Interviewer: An isoleucine on one of the target's strands sits amid a cluster of binder side chains. The target is a DUF5018 domain-containing protein from Sphingobacteriaceae, and its partner is a 69-residue minibinder.

The target sequence is: MKKIILLLLVCATLTYSCNKDAEIYPATNSSLAKISSFRLVTETGQNAAANVTIDAEKGTITVKANTGISLGRLFPSATVSEGAIVEPALGTYTDFSKPVVYTVIAGNRQDKKTWTVKVN

The starting binder is: QEIIVREFRGRRFVLWYEEKTGQIEIVAKDKDGDSIVLSLPEPREKFKNMSEEEIRKILEFFYRNVFAQ

Predicted complex (target, then binder):
């Protein structure tokens, strides 16, 4: 996007923010691959987690599920370092009855960190 | 890289197909400005051919599962 300046002059009222989205979502220079929050919801959209503990040193996320929640189809979402992406897919119904491993890929697309989610 | 930006229910969403993951990536900001990331395991051809209605359904789904309570 080397000619964005002209477009900004025309669309300034629509995009007056600093275009932070363009710098973050695709690749950035960031090496950070952190998960800062993690959320699980049921098929009806209800919060499944009574408690979420994130241990950044170990790369682990421990979730205590609410009483009576089935773990076989929960919808995960995460807050991550700017520019980072996650595989396998977040935002799909996933079986959390066993530990699930996610790889966070930093904005620089070189640095990676593995995160293990355990739901009990 | 081709990027879709949409406003939906007062929130800005950014969507793109990411070669590194092979998925459609969807990002929004929470109230603190932190990035919330979701991914759809859909192929590149789906992303290139999404209609406005399909985009709206994806954003509704994202909103319901991430922001609505």
């Amino acid at each position: 996007m080397k000619k964005i300046i002209l477009l900004l002059l025309v669309c300034a009222t629509l995009t007056y923010s600093c275009n932070k989205d363009a710098e973050i979502y695709p690749a950035t220079n960031s090496s950070l691959a952190k998960i800062s929050s993690f959320r699980l919801v049921t098929e009806t959209g209800q919060n499944a987690a009574a408690n979420v503990t994130i241990d950044a040193e170990k790369g682990t996320i421990t979730v205590k599920a609410n009483t009576g929640i089935s773990l076989g189809r929960l919808f995960p979402s995460a807050t991550v370092s700017e520019g980072a992406i996650v595989e396998p897919a977040l935002g799909t119904y996933t079986d959390f009855s066993k530990p699930v491993v996610y790889t966070v890929i930093a904005g620089n697309r070189q640095d990676k960190k593995t995160w293990t989610v355990k739901v009990n | 890289q081709e990027i879709i930006v949409r406003e939906f229910r007062g929130r800005r969403f950014v969507l793109w197909y990411e070669e590194k993951t092979g998925q459609i990536e969807i990002v929004a900001k929470d109230k603190d400005g932190d990035s919330i990331v979701l991914s759809l395991p859909e192929p590149r051809e789906k992303f290139k051919n999404m209609s406005e209605e399909e985009i709206r359904k994806i954003l509704e789904f994202f909103y319901r599962n991430v922001f609505a309570q």

What kind of evidence do we have?

Designer: All structures and binding outcomes here are computed, and none is measured. That isoleucine is the target's Ile85. Nearby, the binder's fourth strand pairs with the target's backbone, and its second helix lies against the target's Phe75. Each mutant is compared with the current lead, the best design so far.

Interviewer: Take E19D. The binder's Glu19 sits in a loop with no lasting target contact.

Designer: Predicted binding is improved, and this mutant becomes the current lead. Asp19 makes no lasting contact either, so the interface doesn't explain the gain.

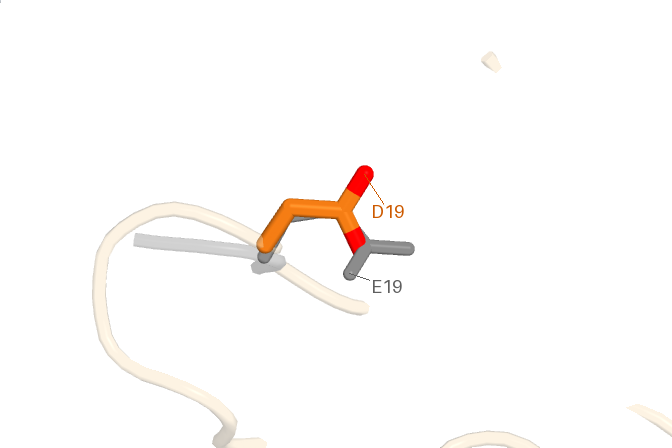
E19D has no target residue near enough to draw; close-ups show old side chains in gray, new ones in orange and target residues in blue. These views use one predicted model apiece and draw its polar contacts as dashes; the text counts only contacts that most of the models share.

Interviewer: What about R12N, W16F and E18Q together, on the second strand? Arg12 grazes the target's Tyr25, Trp16 rests against its Tyr25, Pro26 and Ile85, and Glu18 touches Ile85 while forming a salt bridge with its Arg109.

Designer: The mutant ranks far lower and is dropped. It has no reliable docked position. A smaller ring and a lost salt bridge could both matter, but this combination can't separate the swaps.

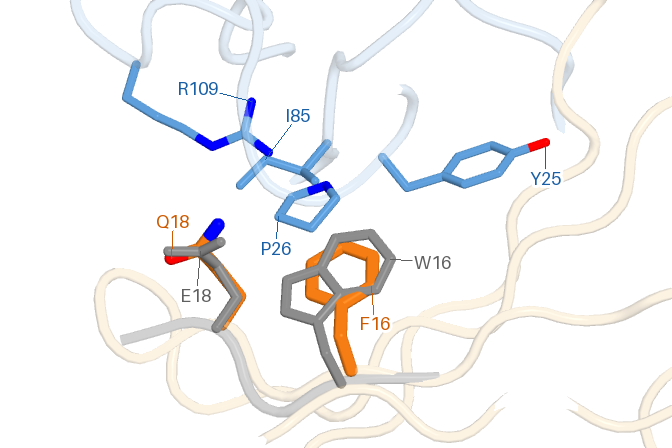
W16F and E18Q are overlaid on the earlier pose beside target Tyr25, Pro26, Ile85 and Arg109.

Interviewer: In the second helix, Asn65 lies against the target's Phe75. How does N65L do?

Designer: Predicted binding is essentially unchanged, so Asn65 stays. Leu65 touches the target's Phe75 and Val41, and its backbone hydrogen-bonds to the target's Arg39. Meanwhile the binder's Ser39 trades its backbone partner, target Leu90, for Gly91. The extra nonpolar contact seems to bring no net benefit.

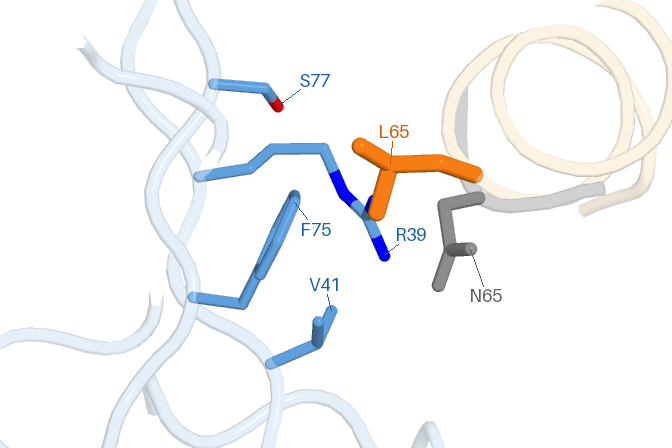
N65L appears with target Arg39, Val41, Phe75 and Ser77, the old binder overlaid on the new pose.

Interviewer: And I36V? Ile36, on the fourth strand, only brushes the target's Ala78 and Thr79.

Designer: Predicted binding is much stronger, and Val36 joins Asp19 in the current lead. Valine brushes the same residues, so the contacts offer no explanation.

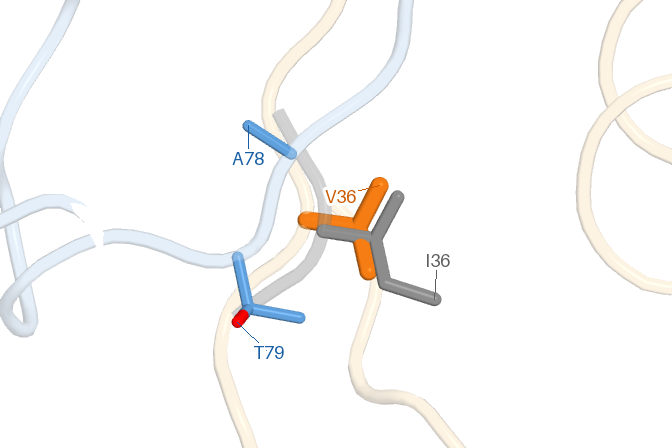
I36V is shown beside target Ala78 and Thr79.

Interviewer: Next door, Ser35 makes a backbone hydrogen bond with the target's Val80. What does S35P do?

Designer: It underperforms heavily in silico and isn't kept. Pro35 retains the bond, which proline can accept through its carbonyl, and adds contact with the target's Glu82. Those contacts don't account for the loss. Proline's rigidity may sit poorly in this particular sequence.

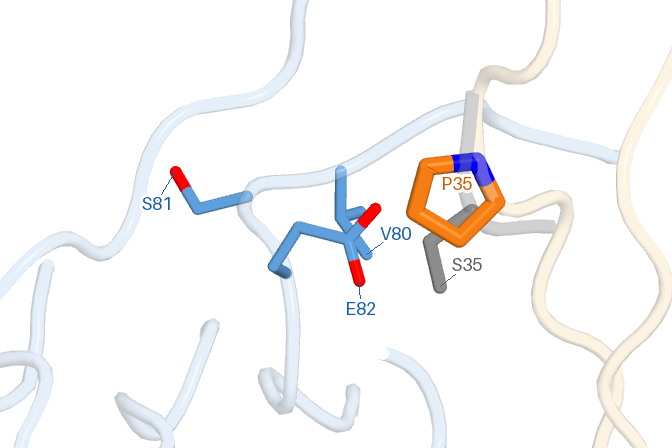
S35P is shown with target Val80, Ser81 and Glu82.

Interviewer: Consider E18L, L38H and V66T together. Glu18 meets the target's Ile85 and Arg109. Leu38, on the fourth strand, covers its Phe75, Ser77, Leu90 and Gly91. Helical Val66 touches Phe75 and bonds through its backbone to the target's Arg39.

Designer: The combination is predicted to weaken binding greatly, and the lead stands. No trustworthy pose emerges. Removing the acid and putting polar groups beside Phe75 are both plausible causes.

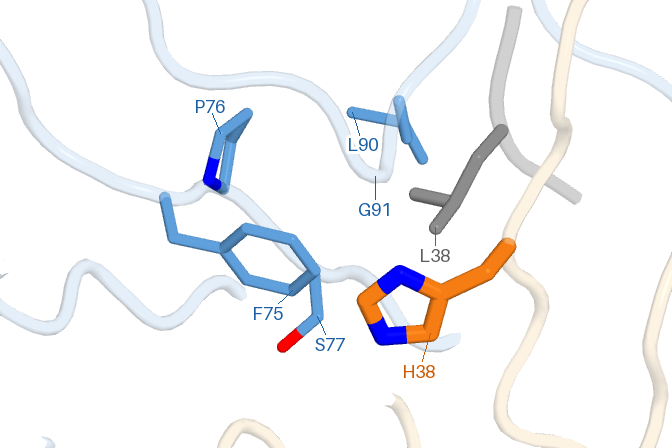
L38H is shown among target Phe75, Pro76, Ser77, Leu90 and Gly91.

Interviewer: The binder's Leu40, on the fourth strand, has no persistent target contact. What happens with L40F?

Designer: Predicted binding is sharply reduced, so leucine stays. Phe40 skims the target's Gly91, and Val36 settles against its Thr79. But Glu18 loses its salt bridge to Arg109, and the binder's Thr21 leaves Ile85. The bulky ring probably shifts the binder at the expense of those contacts.

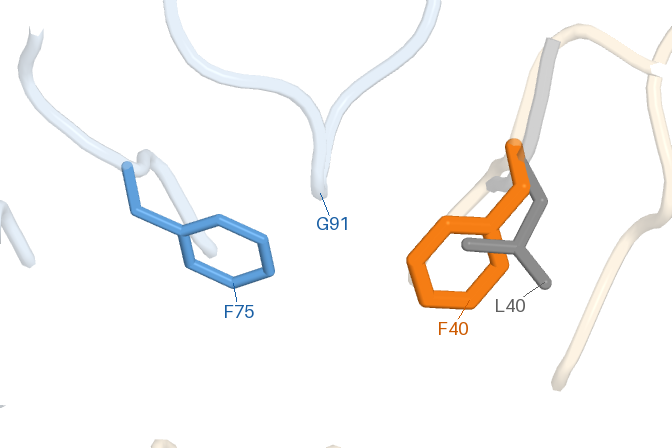
L40F appears with target Phe75 and Gly91, the old binder overlaid on the new pose.

Interviewer: E18D shortens the side chain that touches the target's Ile85 and pairs with its Arg109. What's the result?

Designer: It ranks far lower and is discarded, with its placement left uncertain. Aspartate keeps the charge, so charge alone seems insufficient. Glutamate's extra carbon may be needed to reach the arginine while lying against Ile85.

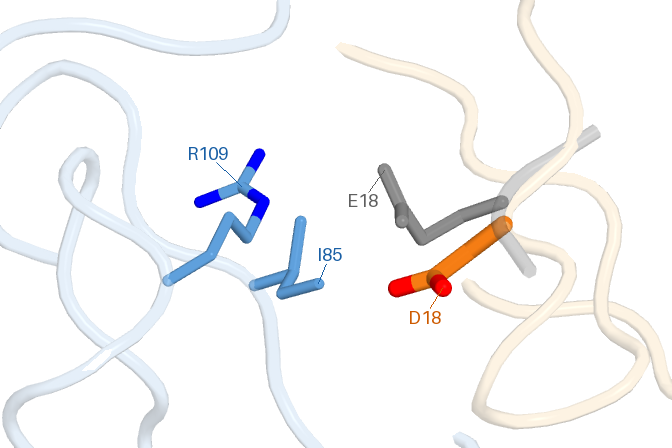
E18D is overlaid on the earlier pose with target Ile85 and Arg109.

Interviewer: How about V37H? Val37, in the pairing strand, sits against the target's Val80.

Designer: Predicted binding is much weaker, and valine stays. The model can't place this mutant with confidence. Histidine is larger and more polar, likely a poor fit where a compact side chain meets another valine.

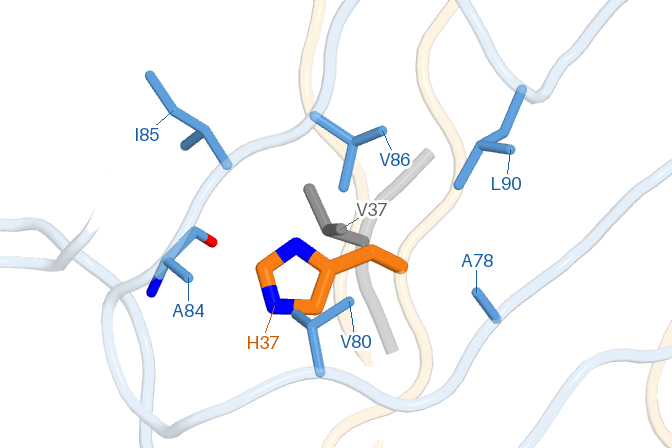
V37H is shown with target Ala78, Val80, Ala84, Ile85, Val86 and Leu90.

Interviewer: The binder's Glu25, on the third strand, also leans on the target's Ile85. What does E25A give?

Designer: A large reduction in predicted binding, so it isn't carried forward. Ala25 holds no contact with the target. Gln23 also loses its hydrogen bond to the target's Ala89 backbone, and Asn65 its backbone bond to the target's Arg39. The long side chain may help seat the whole binder.

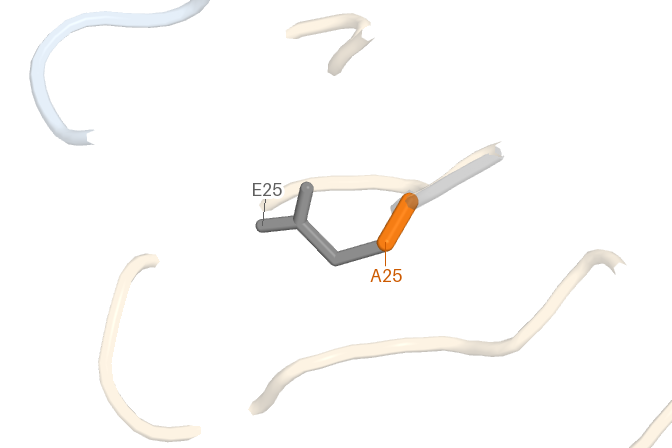
E25A is shown with the old binder overlaid on the new pose and no target residue near enough to draw.

Interviewer: And E18Q alone, at the glutamate that contacts the target's Ile85 and Arg109?

Designer: This mutant underperforms by a wide margin in silico and is set aside. It has no dependable pose. Glutamine keeps the length without the charge, the reverse of aspartate, so the position appears to need both. This swap could have been enough to sink the earlier combination containing it.

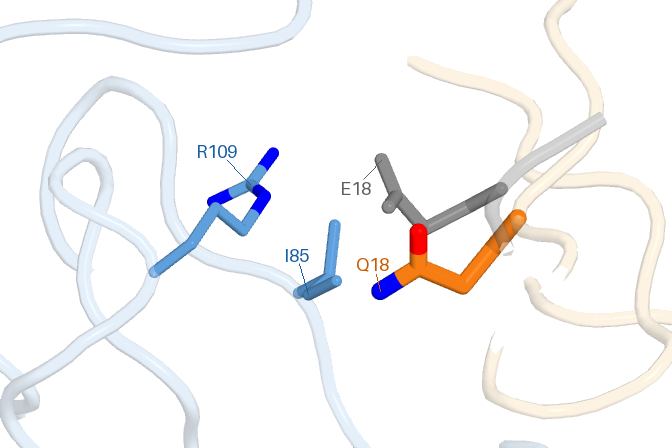
E18Q is overlaid on the earlier pose with target Ile85 and Arg109.

Interviewer: Now take T21I, S35P and V36I together. Thr21, in a loop, touches the target's Ile85 and Glu87. Ser35 bonds to its Val80 backbone, and Val36 lightly contacts its Ala78 and Thr79.

Designer: The mutant outperforms the current lead in silico and replaces it, with all three swaps. Ile21 keeps threonine's partners, Pro35 keeps the Val80 bond and adds Glu82, and Ile36 remains peripheral. The binder's Gln69 also reaches the target's Gly45.

Isoleucine may offer Ile85 a better nonpolar surface, but no swap can take sole credit. Proline hurt on its own, and this combination undoes the helpful I36V, so these effects apparently depend on the surrounding sequence.

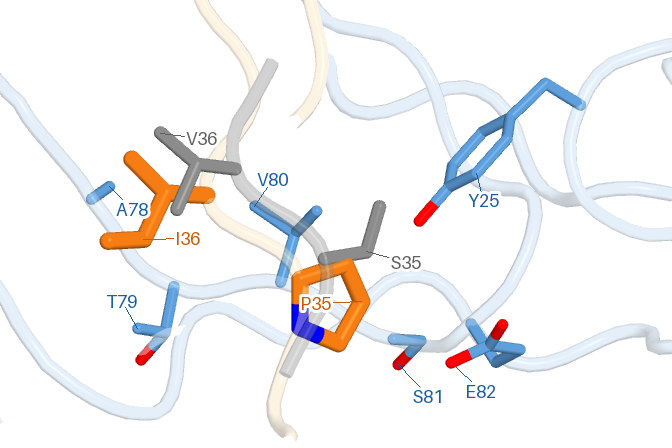
S35P and V36I are shown with target Tyr25, Ala78, Thr79, Val80, Ser81 and Glu82.

Interviewer: With Ile21 resting against the target's Ile85 and Glu87, what does I21A do?

Designer: The swap is predicted to weaken binding severely, so Ile21 remains. No convincing complex is modelled. Threonine and isoleucine both span those target residues, and alanine is probably too small to do so.

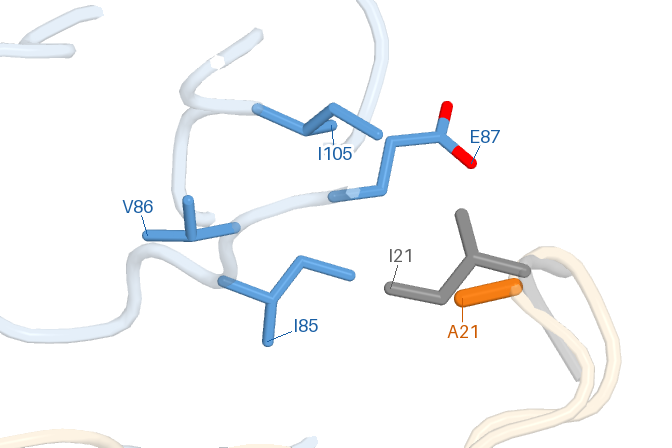
I21A is overlaid on the earlier pose with target Ile85, Val86, Glu87 and Ile105.

Interviewer: What of W16E, E25D and F61Y together? Trp16 contacts the target's Tyr25 and Ile85, Glu25 contacts Ile85, and helical Phe61 meets the target's Phe75 and Tyr93.

Designer: They rank far lower, and none is retained. The binding pose is unresolved. Losing the large ring, shortening the glutamate or adding a hydroxyl among aromatics could each contribute.

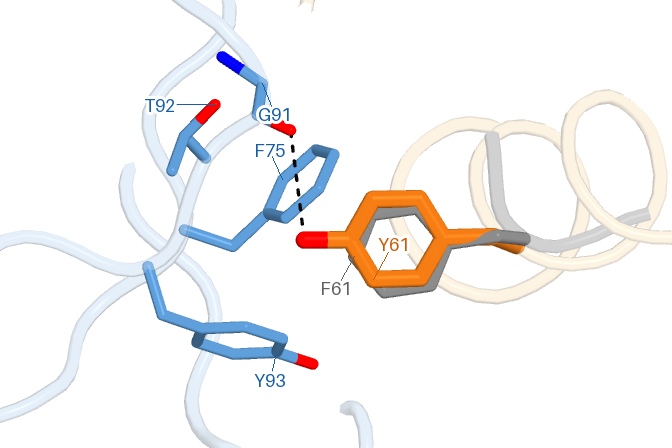
F61Y is shown with target Phe75, Gly91, Thr92 and Tyr93.

Interviewer: Asp34, on the fourth strand, lies against the target's Thr79. How does D34N compare?

Designer: Predicted binding is weaker, so aspartate stays. Asn34 still touches Thr79, while distant Gln69 loses contact with the target's Gly45. The charge may help, though the local contacts don't show how.

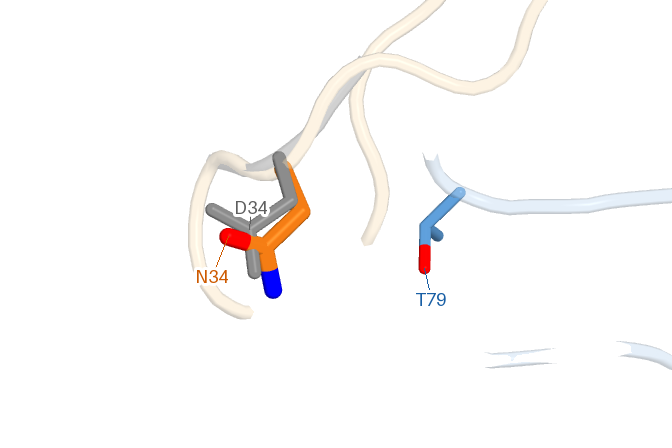
D34N is shown beside target Thr79.

Interviewer: And D30E, V37F and L40I together? Asp30, on the third strand, grazes the target's Thr79, Val37 meets its Val80, and Leu40 just reaches its Ala89.

Designer: Predicted binding is greatly reduced, and the current lead holds. The mutant can't be positioned reliably. Phenylalanine may crowd position 37, as histidine seemed to, but the other swaps could share the blame.

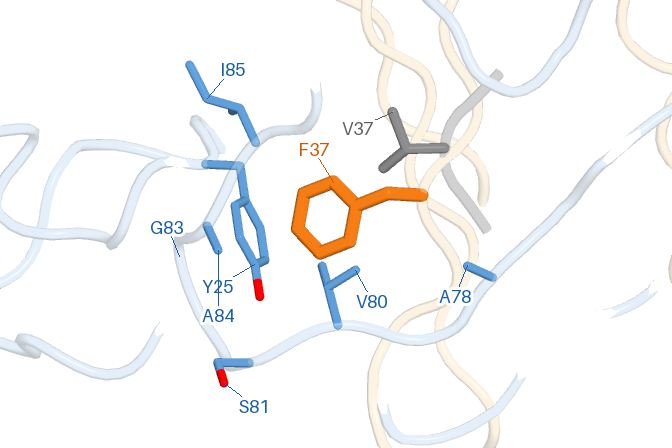
V37F is shown with target Tyr25, Ala78, Val80, Ser81, Ala84 and Ile85.

Interviewer: Which design comes out on top?

Designer: The one carrying E19D, T21I and S35P, with position 36 back to its original isoleucine. It ranks far higher than the start, and its predicted interface is confident.

Its sequence is: QEIIVREFRGRRFVLWYEDKIGQIEIVAKDKDGDPIVLSLPEPREKFKNMSEEEIRKILEFFYRNVFAQ

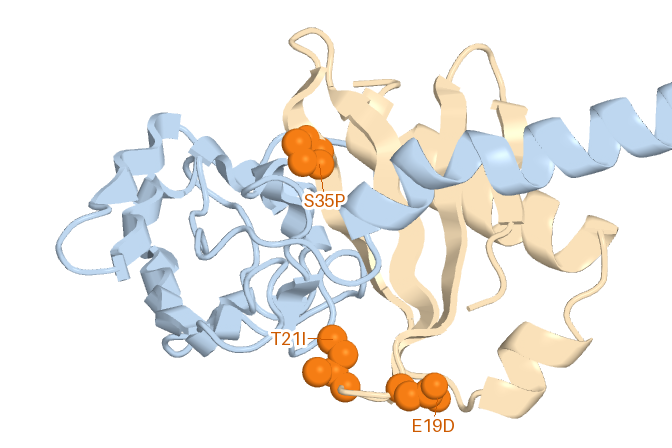
The final complex has the target in pale blue, the binder in pale orange and side chains that differ from the start as orange spheres.

Interviewer: So what does this target want from a binder?

Designer: The predictions favor surrounding the target's Ile85. That means glutamate at binder position 18, long and charged enough to pair with Arg109, a branched side chain such as isoleucine at 21, and a long one such as glutamate at 25. Along the fourth strand, they favor aspartate at 34, a compact valine at 37 against the target's Val80, and backbone pairing through 35 and 39.

The best model also has Trp16 against the target's Tyr25, and Leu38, Phe61, Phe62 and Val66 around its Phe75, though no single swap tests those positions.

The predictions argue against shortening or neutralizing Glu18, trimming 21 or 25 to alanine, and placing bulky rings at 37 or 40. Positions 35 and 36 are best judged together with the rest of the sequence.